# Editing a minibinder against the nucleoside diphosphate kinase regulator

The target is the nucleoside diphosphate kinase regulator from Sphingomonadales.

Target sequence: MSPDSPLVATAQPPLHVIDTEYDRIADLAMRVSASEPVLAQRLMDELDRADVHAAGDLPPGVVTLNAQVDFVDEGSGSRRSVRLVLPAEADVAAGKVSILTPVGAGLIGMSEGGAILWPDREGQPRTLRIVRVVPAQA

Starting binder: MPAWERAAALLEEVLEYARDLIDPDSYHRLELLADAVRISGPENEVVRRDAEEVVRSPEFRALLARVERARR

This is the structural model for those sequences.
């Protein structure tokens, strides 16, 4: 019997969150908990397991709010570059993707070289690999 | 029903079937827009207008027609 692999069949990658962003992310998750319970739970689970840092102590290459992130969908080879933003700032045509989306929630707190497994709309596993993170300006 | 909510519904309808009908980059762009308008449409006018503009485009209308034929 093939193992019944959950969406995160590999070990969960390390997560890192800036202390000032922690409460912001928790507030965002609470705001959508009724309408987007799976997304909200994912964000809260990420916060529960994350290492929390002051901004000056954050390891290099971590996705924070306002970071520019290059990633590859390994199944299709599609390459994308997005800026991770708050929901009110989202503008998909300009490459600004909200943390309150499946892609955004998967990226926040991840490090360069990390990969996430995320189900596509048909429920099939989809691997997104982070190639480069350009941090937010101070 | 507001136009942006109709746009969100059309994006989801198309995405259910379009993976094999268009290139991966186009599919993923629609997917990002569909997620953004579903979740942030109530408070984000830019996302609402972007979704409305996309679903009115000739390219999207042609894709929707292909999806509707595939569903029959």
């Amino acid at each position: 019997m093939s193992p019944d692999s959950p969406l995160v069949a590999t070990a969960q990658p390390p997560l890192h969150v800036i202390d000032t962003e922690y409460d912001r992310i928790a507030d965002l998750a609470m705001r959508v908990s009724a309408s987007e319970p799976v997304l909200a739970q994912r964000l809260m689970d990420e916060l529960d397991r994350a290492d929390v840092h002051a901004a000056g102590d954050l390891p290099p290459g971590v996705v924070t709010l306002n970071a520019q992130v290059d990633f590859v969908d390994e199944g299709s080879g599609s390459r994308r570059s997005v800026r991770l933003v708050l929901p009110a700032e989202a503008d998909v045509a300009a490459g600004k993707v909200s943390i309150l989306t499946p892609v955004g929630a998967g990226l926040i707190g991840m490090s360069e070289g990390g990969a996430i497994l995320w189900p596509d709309r048909e429920g099939q596993p989809r691997t997104l690999r982070i190639v480069r993170v350009v941090p937010a300006q101070a | 029903m507001p136009a942006w909510e109709r746009a969100a519904a059309l994006l989801e309808e198309v995405l259910e079937y379009a993976r094999d009908l268009i290139d991966p980059d186009s599919y993923h762009r629609l997917e990002l827009l569909a997620d953004a308008v579903r979740i942030s449409g109530p408070e984000n006018e830019v996302v609402r207008r972007d979704a409305e503009e996309v679903v009115r485009s000739p390219e999207f209308r042609a894709l929707l027609a292909r999806v509707e034929r595939a569903r029959r």

All structures and binding effects here are computed, not measured.

## The second helix and its surroundings

Mutant 1 applies His28→Gln + Arg38→Asn + Asp50→Leu to the starting binder, the first baseline. His28 hydrogen-bonds to target Asp73 and Arg126, Arg38 pairs with target Glu36, and Asp50 sits near the like-charged target Asp91. Modeling suggests that the binder loses much of its affinity. No reliable pose emerges, so the lost polar contacts are only a possible cause.

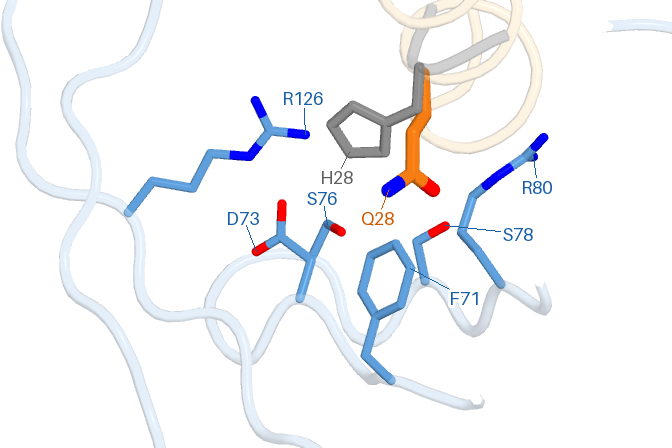
His28→Gln on the baseline pose, with the old side chain gray, the new one orange, and target residues including Asp73 and Arg126 blue. Throughout, dashed lines are the polar contacts of just the one model drawn; the description keeps to bonds found in a majority of the models.

Mutant 2 is Ala34→Glu + Ser40→Lys + Glu43→Gly. Ala34 and Ser40 only graze the target, while loop residue Glu43 forms a salt bridge with target Arg31. Applied to the baseline, the edits strongly disfavor predicted binding. The binder's placement becomes uncertain, perhaps because the larger, charged side chains fit poorly.

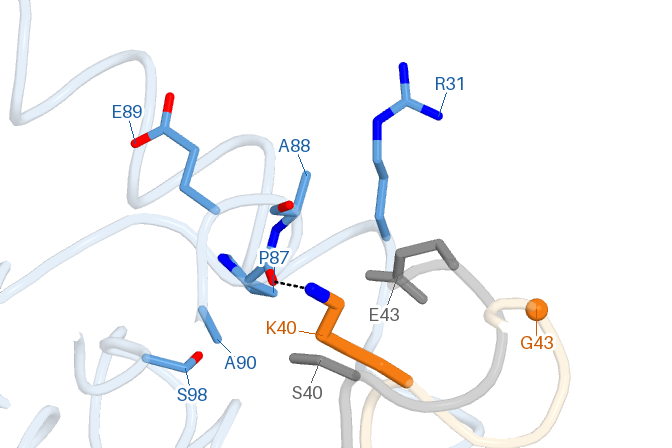
Ser40→Lys + Glu43→Gly near target Arg31, Pro87 and Ser98.

Mutant 3, Glu31→Met + Leu32→Phe + Asp35→Ala, changes the middle of helix 2. Both acids pair with target Arg121, and Leu32 rests against target Val97 and Val103. Its computed affinity is far lower than the baseline's. The complex is unresolved, plausibly because the target arginine loses these acidic partners.

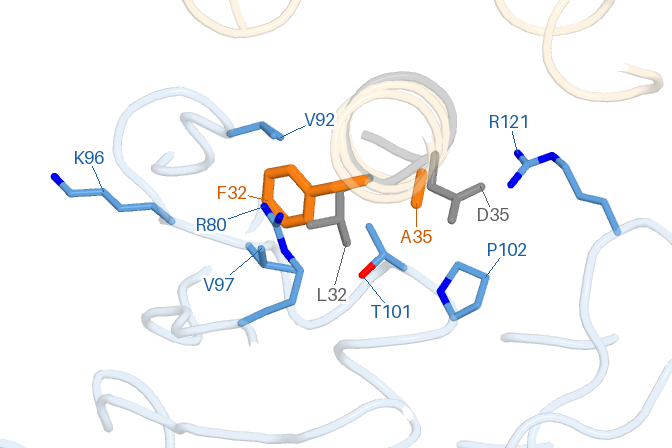
Leu32→Phe + Asp35→Ala on the baseline pose, near target Val97, Pro102 and Arg121.

Mutant 4, Leu33→Ala + Arg38→Asp + Glu43→Asp, is built from the same baseline, where these positions meet target Val92, Glu36 and Arg31, respectively. It is predicted to be much the weaker binder. The pose changes: Ala33 meets target Ala93, Asp38 pairs with target Arg80 and Arg126, and Asp43 touches target Pro102. Charge reversal beside target Glu36 may destabilize the original arrangement.

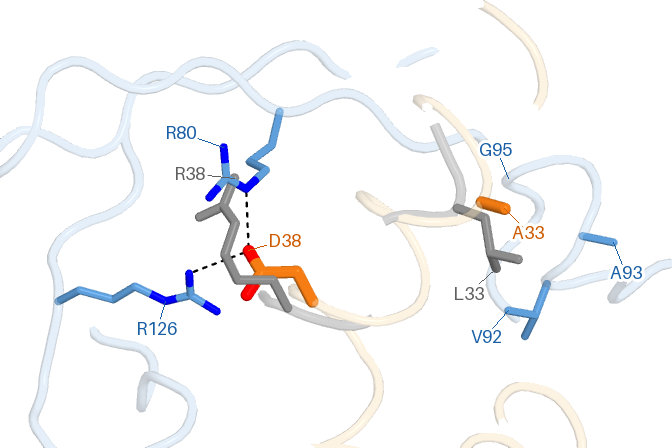
Arg38→Asp + Leu33→Ala near target Arg80, Ala93 and Arg126, with the old binder overlaid on the new pose.

Mutant 5 is Arg29→Leu + Asp35→Trp + Glu43→Lys. Arg29 lies near target Arg80, Asp35 nestles against target Thr101 and Pro102, and Glu43 pairs with target Arg31. Modeled binding strength seems far below the baseline's. There is no dependable pose; tryptophan may be too bulky here and cannot replace aspartate's salt bridge.

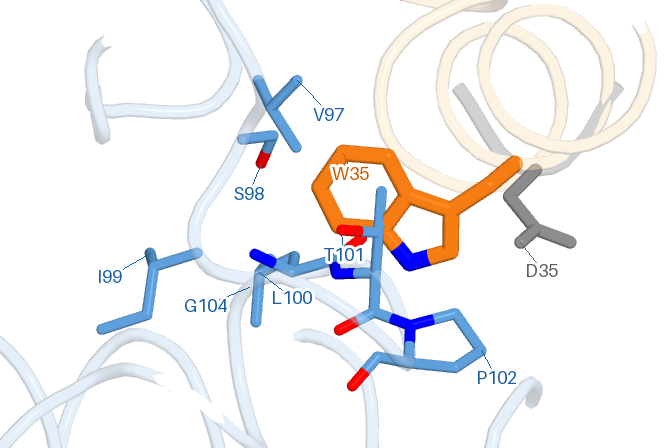
Asp35→Trp on the baseline pose, near target Thr101 and Pro102.

Mutant 6, Pro24→Leu + His28→Arg + Ile39→Met, spans helix 2. The old residues touch target Ser76, Arg126 and Leu100, respectively. Modeling suggests a large loss of affinity. The contacts are uncertain, but the new arginine could be repelled by target Arg80 and Arg126.

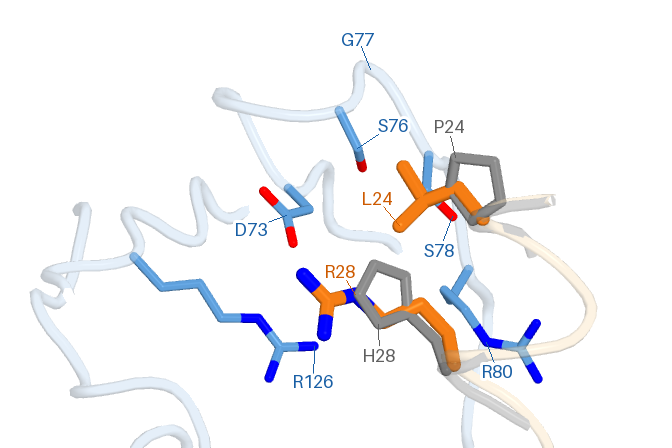
His28→Arg + Pro24→Leu on the baseline pose, near target Ser76, Arg80 and Arg126.

Mutant 7 is Glu16→Met + Leu32→Lys + Val47→Thr. Glu16 brushes target Glu122, Leu32 covers target Val97 and Val103, and Val47 meets target Ala90. These edits heavily disfavor computed binding relative to the baseline. No clear docking results, and placing a charge against the target's valines is a likely cost.

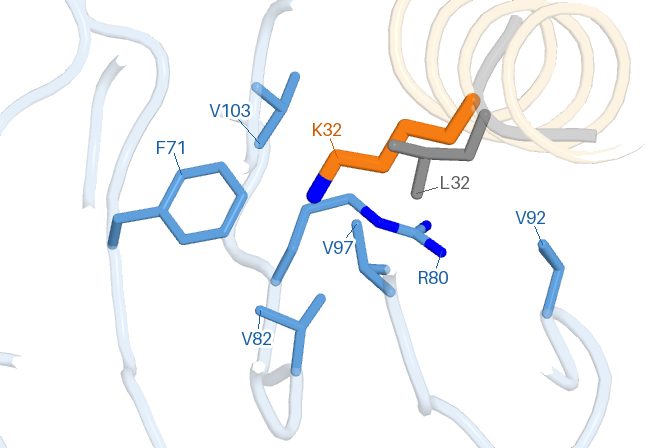
Leu32→Lys on the baseline pose, near target Val97 and Val103.

Mutant 8 is Glu16→Lys + Ser40→His + Arg72→Gln. Glu16 is peripheral, Ser40 scarcely reaches target Pro87 and Ser98, and Arg72 has no lasting contact. Predicted affinity is higher than the baseline's, and all three edits carry forward.

His40 now lies against target Pro87, Ser98 and Leu100, hydrogen-bonding to Ser98 and the Leu100 backbone. Elsewhere, binder Asp25 gains a backbone hydrogen bond with target Arg80, and binder Ile39 reaches target Thr101. Lys16 and Gln72 remain marginal, so histidine probably helps most, filling space with a ring that can also hydrogen-bond, although no mutant isolates it.

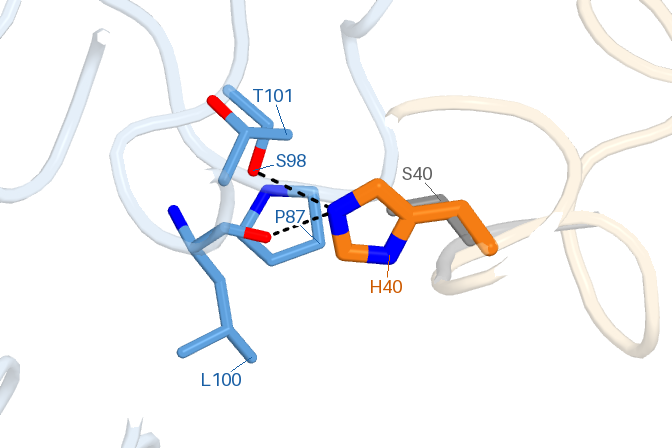
Ser40→His near target Pro87, Ser98 and Leu100.

## The flanking helices, loops and central face

Mutant 9 is Leu15→Tyr + Tyr27→Lys + Ile39→Asn. Leu15 leans on target Arg121, Tyr27 skims it, and Ile39 contacts target Glu36, Leu100 and Thr101. Built from the new baseline, it is expected to be a far weaker binder. Its pose is unreliable; asparagine may be too polar to replace isoleucine's packing.

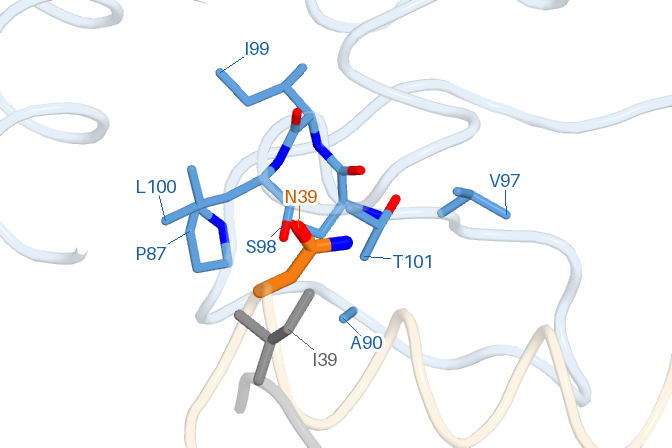
Ile39→Asn on the baseline pose, near target Leu100 and Thr101.

Mutant 10 is Arg19→Lys + Arg29→Trp + Arg38→Lys. Arg19 pairs with target Asp120, Arg29 lies against target Arg80, and Arg38 pairs with target Glu36. Predicted binding seems about level with the baseline, which stays unchanged. Lys19 keeps its salt bridge, Trp29 spreads over target Arg80, Val92 and Ala93, and Lys38 hardly reaches its partner. Added packing may offset the lost ion pair.

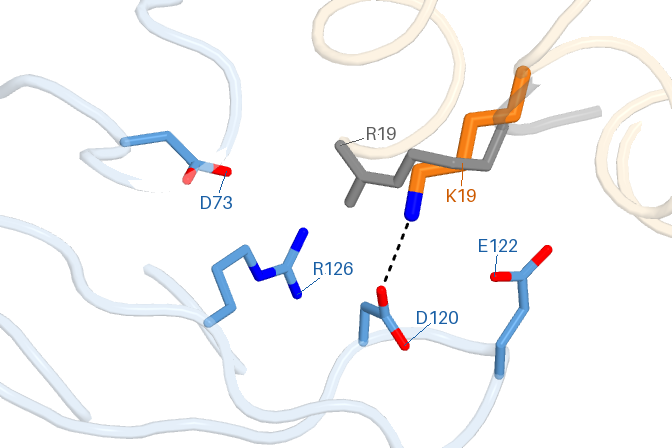
Arg19→Lys near target Asp120 and Glu122.

Mutant 11 is Glu31→Asp + Asn44→Phe + Val46→Asn. Glu31 pairs with target Arg121 and Arg126, Asn44 hydrogen-bonds to the target backbone at Pro87 and Ala90, and Val46 touches target Asp91. Modeling suggests that the binder roughly retains its affinity, and the edits are not kept.

Asp31 still pairs with target Arg121, and Phe44 covers target Pro87 and Ala88. Asn46 now bonds to the target backbone at Pro87, Ala88 and Ala90, apparently taking over from binder Asn44.

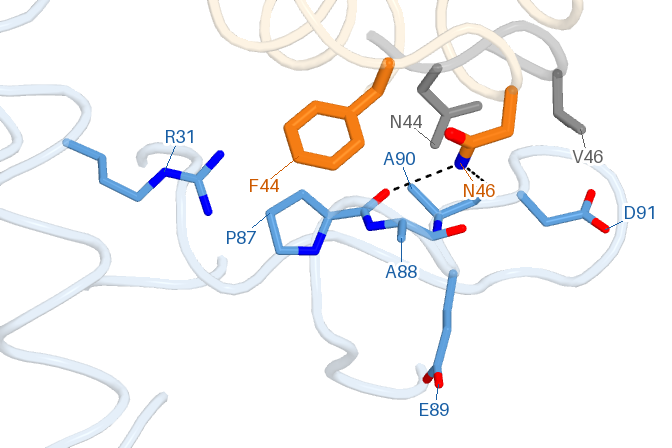
Asn44→Phe + Val46→Asn near target Pro87, Ala88 and Ala90.

Mutant 12 is Glu12→Met + Leu15→Pro + Arg38→Asn. In helix 1, Glu12 pairs with target Arg121 and Leu15 rests on it, while Arg38 in helix 2 holds target Glu36. Applied to the baseline, the edits sharply disfavor modeled binding. No trustworthy complex emerges. Salt-bridge partners are removed, and proline may also distort helix 1.

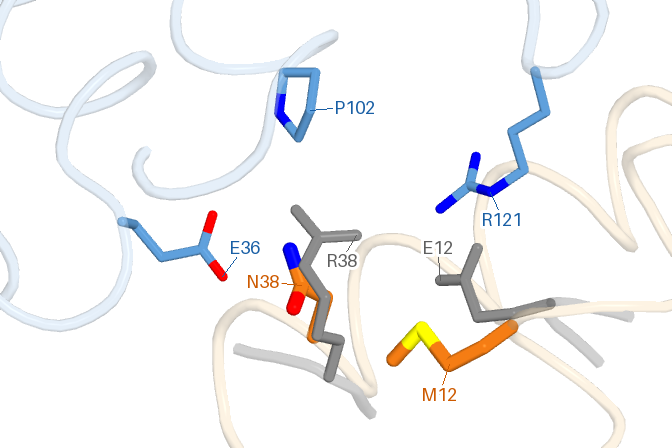
Arg38→Asn + Glu12→Met on the baseline pose, near target Glu36 and Arg121.

Mutant 13 is His28→Met + Asp50→Thr + Leu64→Lys. His28 hydrogen-bonds to target Asp73, Asp50 in helix 3 sits near target Asp91, and Leu64 makes no steady contact. Computed affinity is higher than the baseline's, so this mutant becomes the baseline.

Met28 settles against target Phe71, Arg80 and Trp118, and binder Glu31 and Leu32 also reach that tryptophan, though binder Asp25 loses its hydrogen bond to target Ser78. Thr50 only brushes target Ala93, and Lys64 stays out of contact. Flexible nonpolar packing on the aromatic patch and relief of acid–acid repulsion could both contribute; their shares cannot be separated.

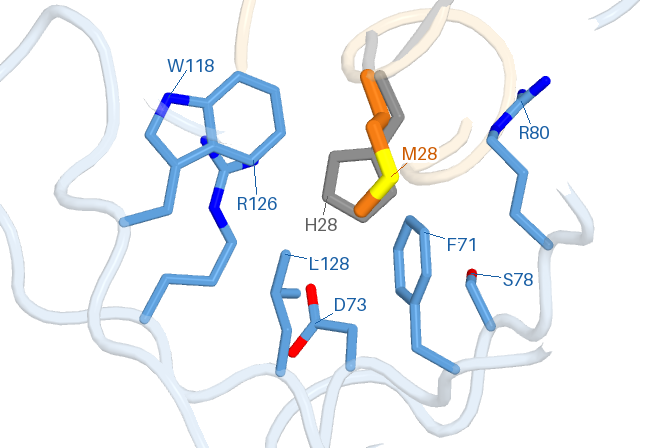
His28→Met near target Phe71, Arg80 and Trp118.

## The ends of the second helix and neighboring contacts

Mutant 14 is Arg19→Gln + Pro24→Val + Val47→Lys. Arg19 bridges target Asp120 and Glu122, Pro24 touches target Ser76, and Val47 meets target Ala90. Built from the updated baseline, it is predicted to bind far more weakly. Its placement is unclear, though losing the positive charge at binder position 19 may matter, since lysine is tolerated there in mutant 10.

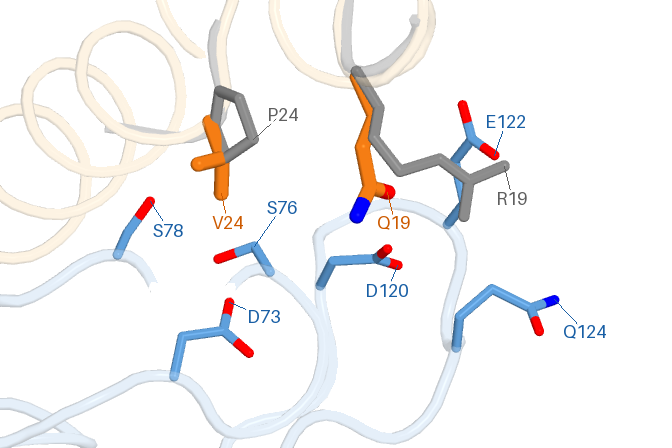
Arg19→Gln + Pro24→Val on the baseline pose, near target Ser76, Asp120 and Glu122.

Mutant 15 is Pro24→Glu + Arg29→Lys + Asp35→Ser. The old residues contact target Ser76, Arg80 and Arg121, respectively. Computed binding strength seems far lower than for the baseline. With no secure pose, one can only suspect the loss of Asp35's salt bridge or of the proline at the start of the helix.

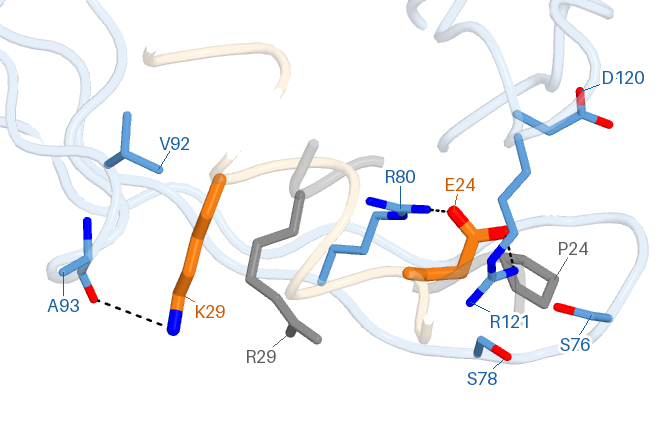
Pro24→Glu + Arg29→Lys near target Ser76 and Arg80.

Mutant 16 is Leu15→Val + Arg29→Gln + His40→Tyr. Leu15 and Arg29 rest on target Arg121 and Arg80, respectively, and His40 hydrogen-bonds to target Ser98 and Leu100. Modeling suggests a steep drop in affinity. The docking is ambiguous; tyrosine may be too long to reproduce histidine's bonds.

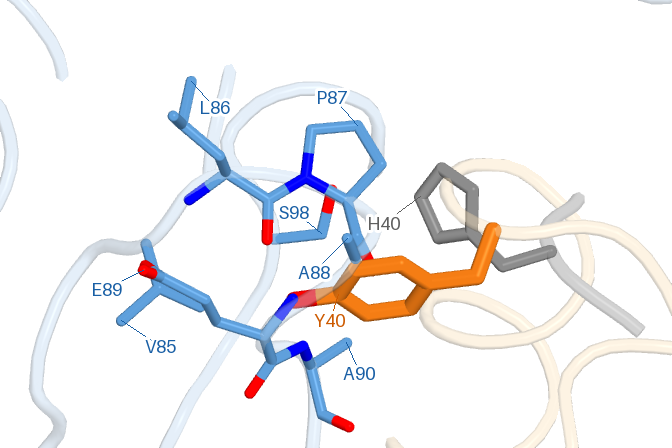
His40→Tyr on the baseline pose, near target Pro87 and Ser98.

Mutant 17 is Lys16→Glu + Met28→Arg + His40→Ser. Lys16 grazes target Arg121 and Glu122, Met28 covers the target's aromatic patch, and His40 sits against target Ser98. Applied to the baseline, these edits strongly disfavor predicted binding. No pose is convincing. Two edits restore starting residues, probably giving up histidine's contacts, while arginine again brings positive charge near target Arg80.

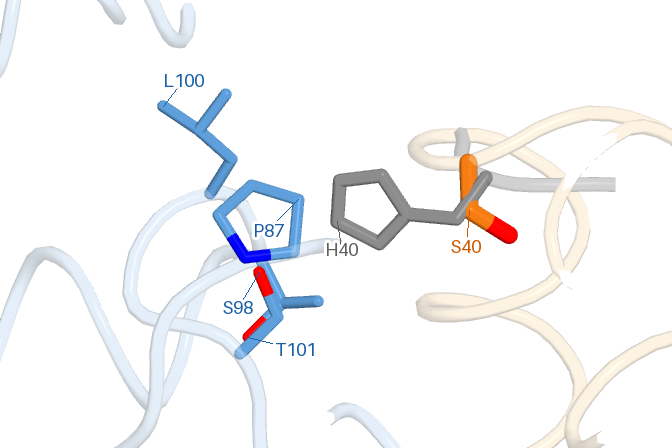
His40→Ser on the baseline pose, near target Ser98 and Leu100.

Mutant 18 is Pro24→Ala + Glu31→Ile + Glu43→Lys. Pro24 touches target Ser76, Glu31 meets target Trp118 and Arg126, and Glu43 now lacks a steady partner. Modeled affinity is much lower than the baseline's. The binder relocates, with Ala24 on target Pro119 and Pro125, Ile31 skimming target Ser5, and Lys43 unengaged. Losing the acid at position 31 may remove an anchor.

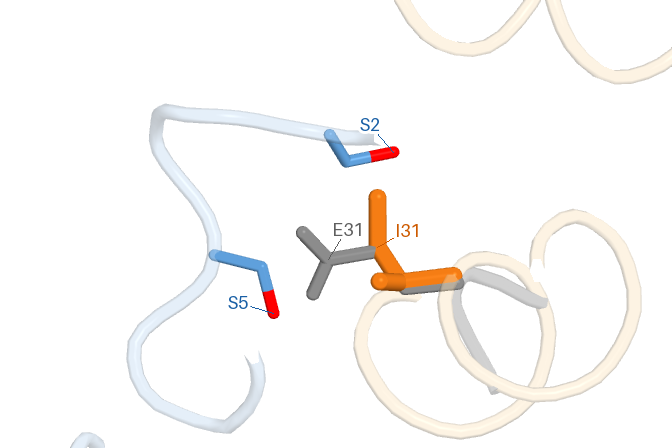
Glu31→Ile near target Ser2 and Ser5, with the old binder overlaid on the new pose.

Mutant 19 is Arg29→His + Asp35→His + His40→Phe. The old residues engage target Arg80, Arg121 and Ser98, respectively. Built from the baseline, it is expected to be much the weaker binder. Its contacts cannot be assigned, but likely costs are the missing acid and a phenyl ring unable to make histidine's hydrogen bonds.

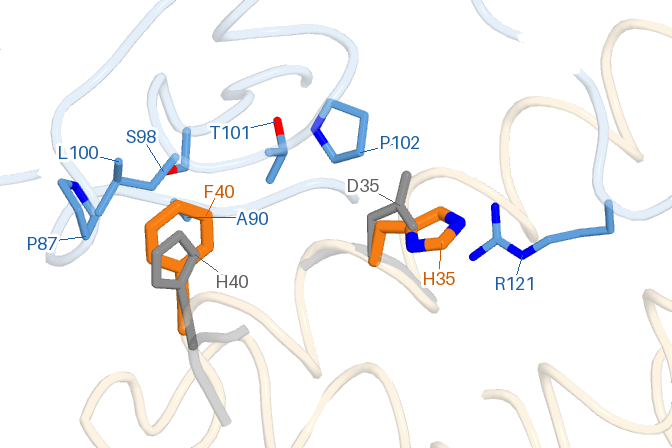
His40→Phe + Asp35→His on the baseline pose, near target Ser98, Pro102 and Arg121.

## The whole interface

The best design is mutant 13, carrying Glu16→Lys + His28→Met + Ser40→His + Asp50→Thr + Leu64→Lys + Arg72→Gln. It is predicted to bind far better than the start, with a confidently modeled interface.

Final binder: MPAWERAAALLEEVLKYARDLIDPDSYMRLELLADAVRIHGPENEVVRRTAEEVVRSPEFRALKARVERARQ

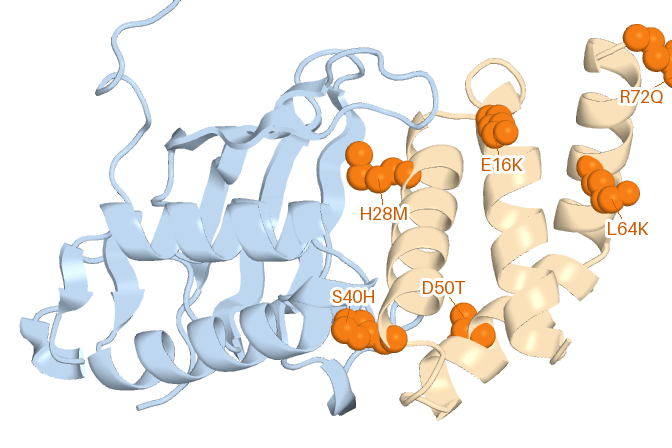
The final complex, with the target pale blue, the binder pale orange, and side chains that differ from the start as orange spheres.

The predictions favor an interface carried by binder helix 2. Its nonpolar residues are Met28 against target Phe71 and Trp118, Leu32 against target Val97 and Val103, and Ile39 against target Leu100. Histidine at 40 combines packing with hydrogen bonds around target Ser98.

Around this core, they favor acids at binder positions 31 and 35 for target Arg126 and Arg121, a positive residue at 19 for target Asp120, and probably another at 38. An asparagine at 44 or 46 can bond to the target backbone around Ala88, and neutral threonine suits position 50 near target Asp91.

The changes to avoid are positive charge at binder positions 28 or 32, loss of the central acids, larger rings at 40, and replacement of Pro24. Each is an inference, because every mutant combines several edits.